# Tuning a nanobody against a Listeria BRCT domain-containing protein

The starting design is a 122-residue nanobody whose binding loops, the CDRs, settle around a strand of a BRCT domain-containing protein from Listeria. All structures and binding effects described here are model predictions, not laboratory results.

Target sequence: MAGEIICFTGKSRFIQSSMQEIAIINGAKISNNIQSSTTMLVVGEDAGSKLDKAQEKEIIIISDDEFMEMVGDNIIS

Starting nanobody: DVQLVESGGGSVQAGGSLRLSCAASGRGARMLRMAWFRQAPGKEREFVVAINTYSGRASYADSVKGRFTISVDNAKDTVYLQMNSLKPEDTAVYYCAATRTSYRSLGEYDYWGLGTQVTVSS

Here is the predicted structure of the unmutated complex.
């Protein structure tokens, strides 16, 4: 996850602060909103306007489940 | 927007090898998932292999397991397909596919290349 700037949105079965901490441990930074520097959106349910903005900016959009699966694997460079 | 450009196709005899490349270029060229599909004349397009570019986890169709290997070079936004022990039934147009998202329709791909021909003669 090095070099990623990740925004989390929507309702998740995972605690959002725990997902953010895992992202930081994996070398990412956290963005509270979609900004020009944001590279990835992790989406739970009922994502709202941040999903629309992420699509418009053509950044990586992954489900909360896939995020947790990926960080459980070895991240490649 | 993103373009996918395949290369490395050609003709070989059965038992031979080829290496395909697919390079993503343009704005937002980093992909979450990249895949190869193939289509022989008169047949439906079939899945060959996909890779998650963050975890490196790949899933192969049973017909190619042990013969084909996918890899990714994230610095170049490029995936490679090493095809060994080629058989006449591997003859097809090979298409690169990619997506930046897993949220919408899991397993669907948003970007497709124009394809590269692979011909394996007996």
């Amino acid at each position: 996850m090095a070099g990623e700037i990740i925004c989390f949105t929507g309702k998740s079965r995972f605690i959002q602060s725990s997902m953010q901490e895992i992202a930081i441990i994996n070398g990412a930074k956290i963005s509270n909103n979609i900004q020009s520097s944001t590279t990835m959106l992790v989406v739970g349910e009922d994502a709202g306007s941040k999903l629309d903005k992420a699509q418009e900016k053509e950044i990586i959009i992954i489900s909360d489940d896939e995020f947790m699966e990926m960080v459980g694997d070895n991240i490649i460079s | 927007d993103v373009q996918l450009v395949e290369s490395g196709g050609g003709s070989v005899q059965a038992g031979g090898s080829l290496r395909l490349s697919c390079a993503a270029s343009g704005r937002g060229a980093r992909m979450l998932r990249m895949a190869w599909f193939r289509q022989a004349p008169g047949k439906e397009r079939e899945f060959v292999v996909a890779i998650n570019t963050y975890s490196g986890r790949a899933s192969y169709a049973d017909s190619v397991k042990g013969r084909f290997t996918i890899s990714v070079d994230n610095a170049k936004d490029t995936v490679y397909l090493q095809m060994n022990s080629l058989k006449p039934e591997d003859t097809a147009v090979y298409y690169c596919a990619a997506t930046r998202t897993s949220y919408r329709s899991l397993g669907e791909y948003d970007y497709w290349g124009l394809g590269t021909q692979v011909t394996v003669s007996s």

Residues are numbered sequentially along each chain, without an antibody numbering scheme. In CDR3, binder Arg100 and Ser102 form backbone hydrogen bonds with Ile61 of the target strand. Leu32 in CDR1 rests on target Ile60 and Ile62, while Tyr54 in CDR2 lies against target Glu4, Met40, Ile60 and Met70. Binder Arg27, Arg33 and Arg57 form salt bridges with target Glu58, Glu66 and Glu69, respectively.

Each variant is built on the best design so far and compared with it. All changes are in the binder.

## 1. What does p.Ser102Thr + p.Tyr111Asn do?

Ser102 hydrogen-bonds to target Glu66 and the backbone of Ile61 and Ser63. Tyr111, also in CDR3, has no lasting target contact.

The pair is predicted to strengthen binding, and both changes are kept. Thr102 retains only the Glu66 bond, binder Asn52 loses its own bond to Glu66, and Asn111 makes no steady contact. Binder Tyr103, however, now also rests on target Ile61 and Ser63. This closer fit may explain the gain, though neither change is tested alone.

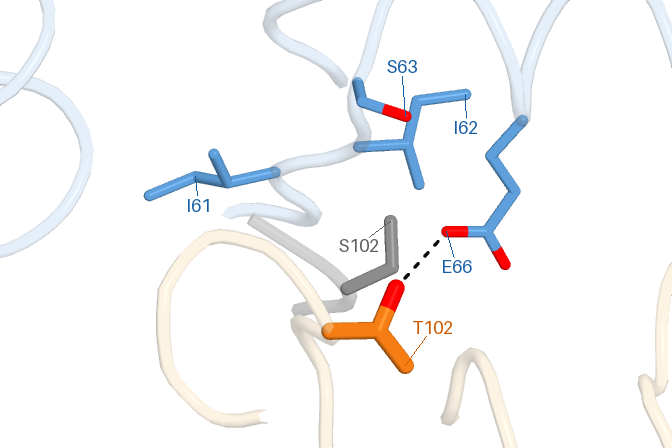
Position 102 in p.Ser102Thr, with the old side chain gray, the new one orange, and target Ile61, Ile62, Ser63 and Glu66 blue. These views use one predicted model apiece and draw its polar contacts as dashes; the text counts only contacts that most of the models share.

## 2. How does p.Leu32Arg + p.Tyr103Arg fare?

Leu32 touches target Ile62, and Tyr103 covers target Val43, Leu51, Ile61 and Ser63.

The predicted effect is strongly negative, and the variant is dropped. The model cannot place it reliably. Both changes bring charge to largely nonpolar surfaces, where shedding water is probably costly.

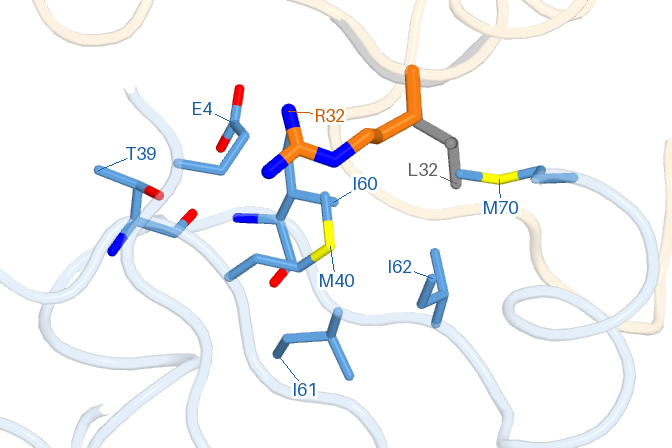
The p.Leu32Arg change, overlaid on the earlier pose, near target Met40, Ile60 and Ile62.

## 3. What follows from p.Gly28Arg + p.Tyr54Phe?

Gly28 in CDR1 makes no steady contact. Tyr54 lies against target Glu4, Met40, Ile60 and Met70, and hydrogen-bonds to Glu4 and, backbone to backbone, to Ile76.

This combination is computed to be favorable and becomes the best design so far. Arg28 rests on target Ile59 and hydrogen-bonds to the backbone of Ser36, Thr38 and Lys57. Phe54 gives up only the Glu4 hydrogen bond. Arginine suits exposed backbone carbonyls, and the mostly nonpolar patch around position 54 seems not to need a hydroxyl. Either change could contribute.

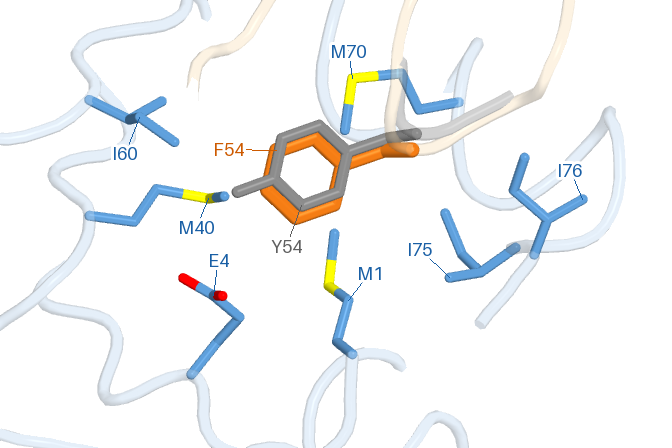
The p.Tyr54Phe change beside target Glu4, Met40, Ile60 and Met70.

## 4. What happens with p.Arg28Phe + p.Arg30Leu?

Arg28 holds the target backbone contacts just described, while Arg30 in CDR1 forms a salt bridge with target Glu4.

The variant is predicted to weaken binding greatly and is set aside. No dependable binding arrangement emerges, plausibly because neither new side chain can donate hydrogen bonds or pair with an acid.

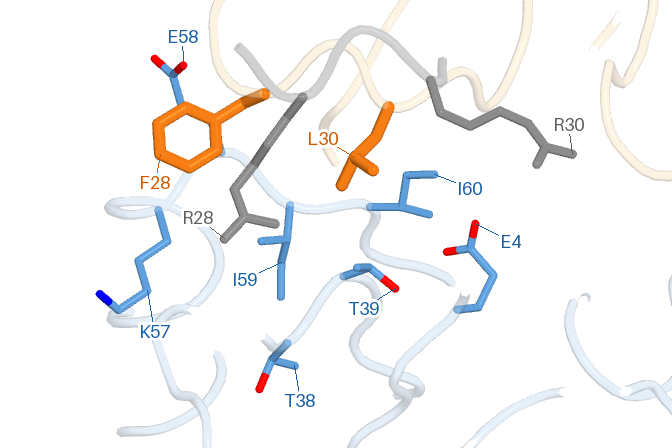
The p.Arg28Phe + p.Arg30Leu changes, overlaid on the earlier pose, near target Glu4, Thr38, Lys57 and Ile59.

## 5. Where does p.Phe54Val + p.Arg100Phe lead?

Phe54 covers the patch around target Met40 and Met70. Arg100 lies along target Glu58, Ile59 and Ile60, bonding to the backbone of Glu58 and Ile61.

The result is computed to be highly unfavorable, so neither change stays. Val54 reaches only Met40 and Met70 and loses the Ile76 backbone bond. Phe100 preserves the Ile61 bond but loses the one to Glu58. Valine is probably too small for its patch, and phenylalanine lacks arginine's polar tip.

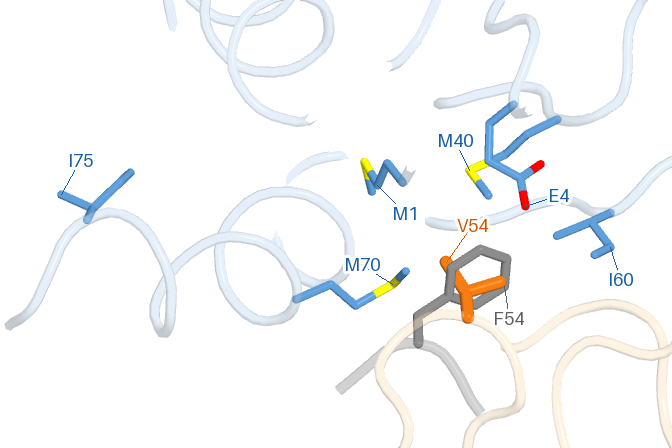
The p.Phe54Val change near target Met40, Ile60 and Met70.

## 6. What is the effect of p.Arg30Lys + p.Gly56Asn?

Arg30 pairs with target Glu4, and Gly56 in CDR2 just brushes target Ile76.

The predicted effect is negative, and the pair is discarded. Lys30 only grazes Glu4 and Ile60, and Asn56 has no steady partner. Binder Phe54 loses its bond to target Ile76, and framework Asn74 leaves target Ser77. Lysine may lack the necessary reach, or replacing glycine may disturb CDR2.

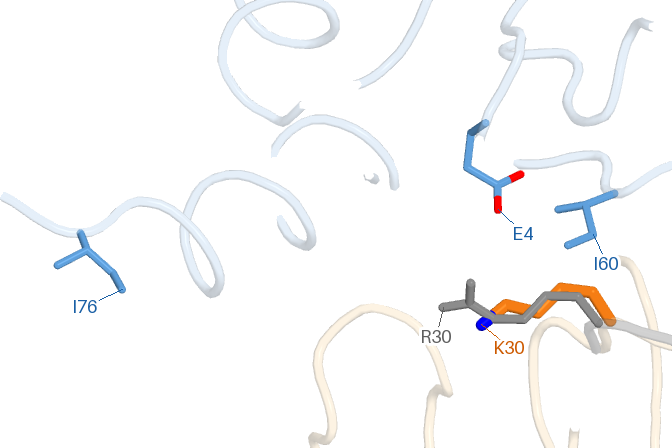
The p.Arg30Lys change near target Glu4, Ile60 and Ile76.

## 7. What comes of p.Arg57Thr + p.Arg100Leu?

Arg57 in CDR2 forms a salt bridge with target Glu69, and Arg100 runs along target Glu58 to Ile61.

Together the changes are predicted to weaken binding sharply, and they are not kept. The nanobody's placement becomes uncertain. Removing positive charge beside two separate target acids is a likely cause.

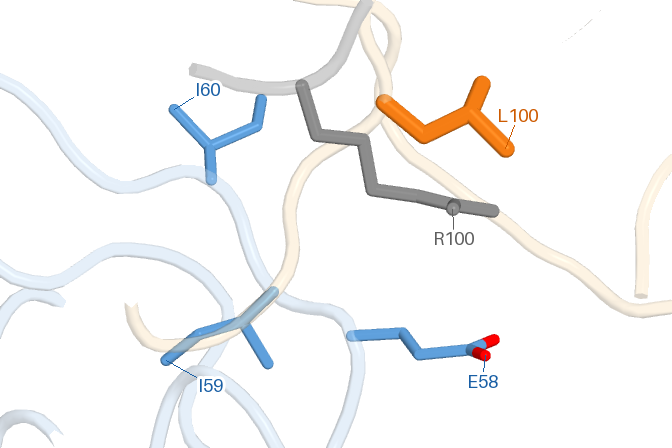
The p.Arg100Leu change, overlaid on the earlier pose, beside target Glu58, Ile59 and Ile60.

## 8. How does p.Phe54Ile + p.Thr101Val compare?

Phe54 spans target Glu4, Met40, Ile60 and Met70. Thr101 in CDR3 touches target Ile61 and hydrogen-bonds to its backbone.

This variant is computed to be very unfavorable and is dropped. Ile54 contacts only Met70, and binder Asn52 and Ser55 lose their hold on target Met70 and Asp73. Val101 still touches Ile61 but lacks the hydrogen bond. A branched chain seems a poor substitute for a flat ring, and the missing threonine hydroxyl may add to the cost.

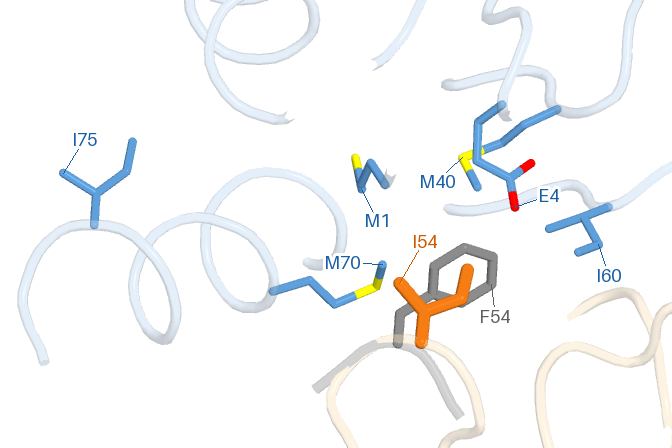
The p.Phe54Ile change near target Met40, Ile60 and Met70.

## 9. What does p.Arg28Tyr + p.Met31Leu bring?

Arg28 bonds to the backbone of target Ser36, Thr38 and Lys57. Met31 in CDR1 makes only glancing contact with target Ile60.

The predicted effect is markedly negative, and the variant goes no further. The model finds no convincing fit. Tyrosine's lone hydroxyl probably cannot replace arginine's spread of donors, although Leu31 could also unsettle the loop.

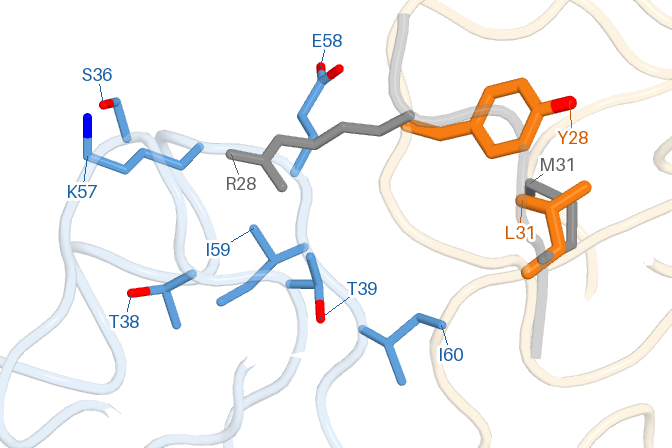
The p.Arg28Tyr + p.Met31Leu changes, overlaid on the earlier pose, near target Ser36, Thr38, Lys57 and Ile60.

## 10. What happens with p.Arg27Asn + p.Arg30Asn?

Arg27 in CDR1 now merely skims target Lys57, while Arg30 bridges to target Glu4.

The pair is predicted to weaken binding substantially and is discarded. No reliable complex is modelled. Asparagine is short and neutral, so losing the Glu4 salt bridge is a plausible cause, though Arg27 may matter too.

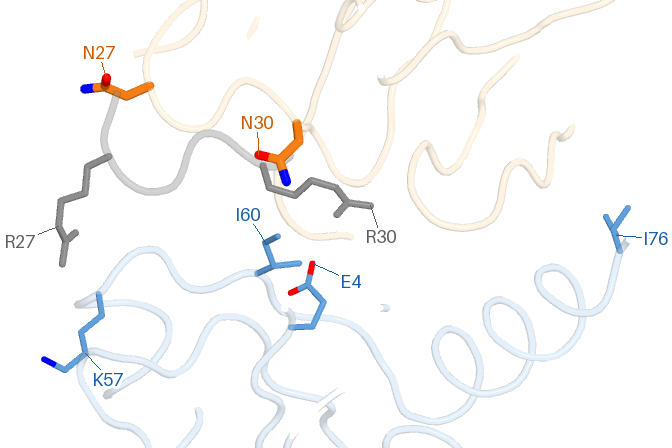
The p.Arg27Asn + p.Arg30Asn changes near target Glu4, Lys57 and Ile60.

## 11. How does p.Arg33Glu + p.Leu106Ser fare?

At this stage, neither Arg33 in CDR1 nor Leu106 in CDR3 steadily touches the target.

The predicted effect is positive, and both changes are carried forward. The new residues make no lasting contact either, so the contacts do not explain the gain. An indirect effect on loop shape is possible.

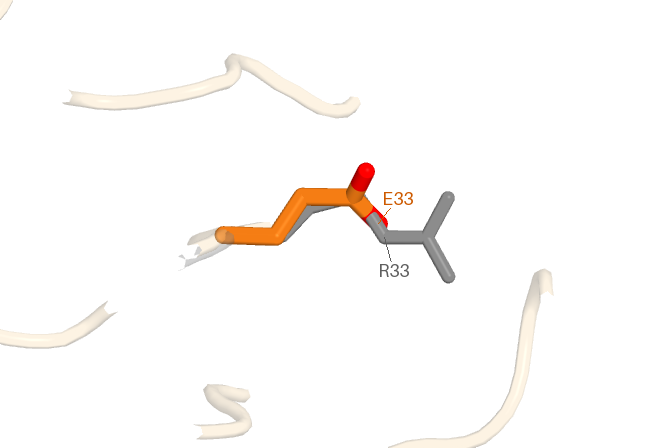
The p.Arg33Glu change, with no target residue close enough to be drawn.

## 12. What follows from p.Arg28Lys + p.Thr102Ser?

Arg28 now bonds to the backbone of target Ser36 and Thr38 and rests on Ile59. Thr102 hydrogen-bonds to target Glu66.

The combination is computed to be unfavorable and is not kept. Lys28 bonds only to the Lys57 backbone. Ser102 keeps Glu66 and regains the Ile61 backbone bond, but binder Arg100 loses a salt bridge with target Glu58. Lysine's compact tip may bridge carbonyls less well than arginine's, though the serine could share responsibility.

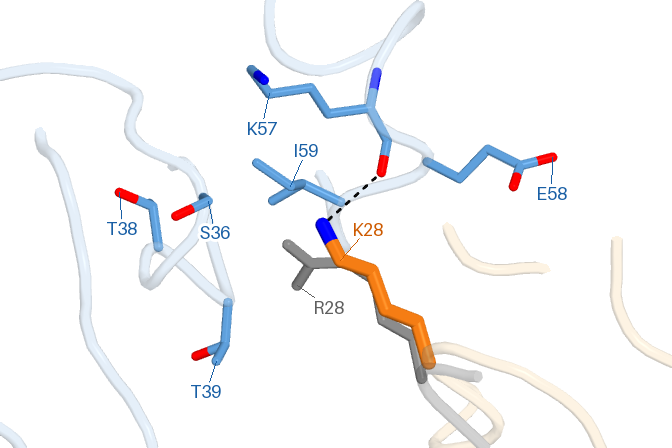
The p.Arg28Lys change near target Ser36, Thr38, Lys57 and Ile59.

## 13. What is the effect of p.Arg30Glu + p.Arg57Tyr?

Arg30 pairs with target Glu4, and Arg57 now pairs with target Asp73.

This variant is predicted to weaken binding severely and is set aside. Its position on the target is unresolved. Glu30 would probably repel Glu4, while tyrosine offers Asp73 no opposite charge.

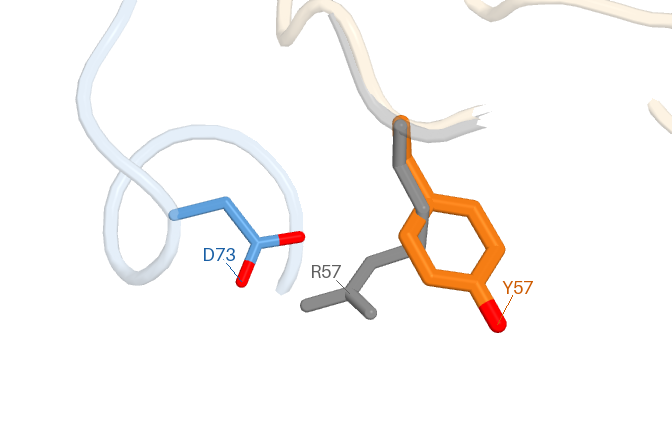
The p.Arg57Tyr change, overlaid on the earlier pose, beside target Asp73.

## 14. Where does p.Arg28Trp + p.Arg100Ile lead?

Both arginines touch target Ile59 and bond to nearby target backbone. Arg100 also forms a salt bridge with target Glu58.

The predicted effect is strongly negative, so the variant is dropped. No trustworthy fit appears. These sites seem to favor arginine's combination of a nonpolar stem and a charged tip, which neither replacement supplies.

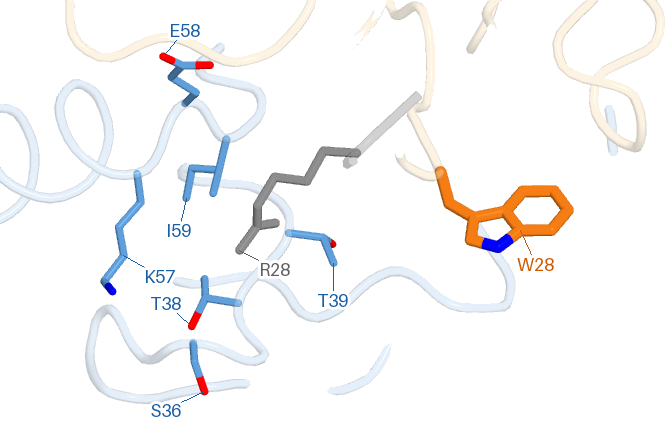
The p.Arg28Trp change, overlaid on the earlier pose, near target Ser36, Thr38 and Ile59.

## 15. What comes of p.Phe54Leu + p.Arg100Leu?

Phe54 now touches target Met1 as well as Glu4, Met40, Ile60 and Met70. Arg100 holds target Glu58 and lies along the adjoining strand.

The pair is computed to be highly unfavorable and is discarded. The model cannot settle on a placement. Leucine probably covers less surface than the ring at position 54, and it cannot pair with Glu58 from position 100.

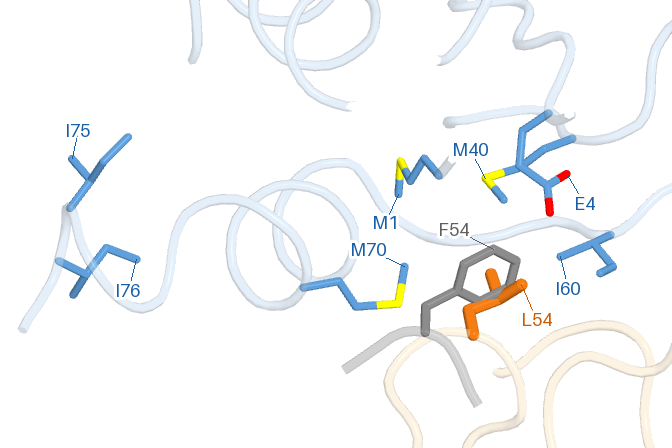
The p.Phe54Leu change near target Met1, Met40, Ile60 and Met70.

## 16. How does p.Leu32Phe + p.Arg57Gln compare?

Leu32 rests on target Ile60 and Ile62, and Arg57 bridges to target Asp73.

The variant is predicted to weaken binding and is not kept. Phe32 additionally reaches Glu66 and Met70, but Gln57 scarcely meets Asp73. Binder Asn52 and Ser55 lose their contacts with the target helix, and Arg100 loses its salt bridge. The larger ring may crowd its neighbors, or the lost charge may outweigh the extra packing.

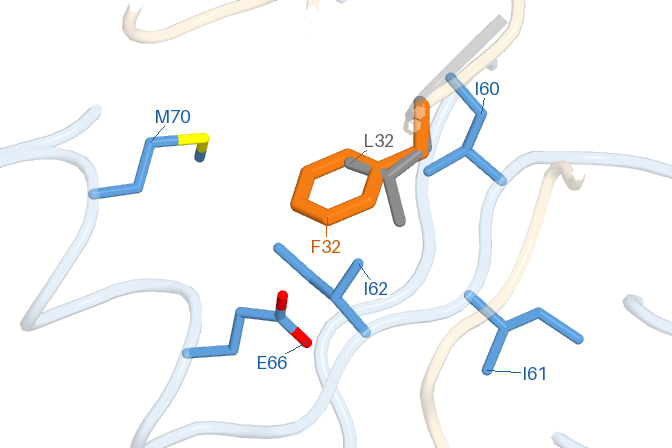
The p.Leu32Phe change beside target Ile60, Ile62, Glu66 and Met70.

## What this target wants from a binder

The best design overall is variant 11, which carries p.Gly28Arg + p.Arg33Glu + p.Tyr54Phe + p.Ser102Thr + p.Leu106Ser + p.Tyr111Asn. It is predicted to bind far more strongly than the start, with a confidently modelled interface.

Final nanobody: DVQLVESGGGSVQAGGSLRLSCAASGRRARMLEMAWFRQAPGKEREFVVAINTFSGRASYADSVKGRFTISVDNAKDTVYLQMNSLKPEDTAVYYCAATRTTYRSSGEYDNWGLGTQVTVSS

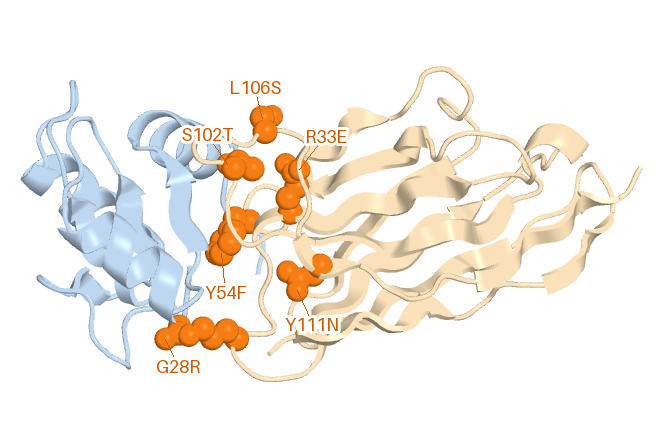
The whole final complex, with the target pale blue, the binder pale orange, and side chains that differ from the start as orange spheres.

Because changes came in pairs, preferences at single positions are inferences. At the nonpolar center, the predictions favor an aromatic ring at binder position 54 against target Met40, Ile60 and Met70, and leucine at 32 against Ile60 and Ile62. In CDR3, they favor threonines at 101 and 102, bonding to the target's Ile61 backbone and Glu66, and tyrosine at 103 over Val43 and Leu51.

Around that center, they favor arginines: 28 for the target backbone at Ser36 and Thr38, 30 for Glu4, 57 for Asp73, and 100 for Glu58 and the neighboring strand. They argue against replacing these arginines, even with lysine at 28 or 30, against trading the ring at 54 for an aliphatic chain, and against putting charge on the nonpolar surfaces beneath 32 and 103.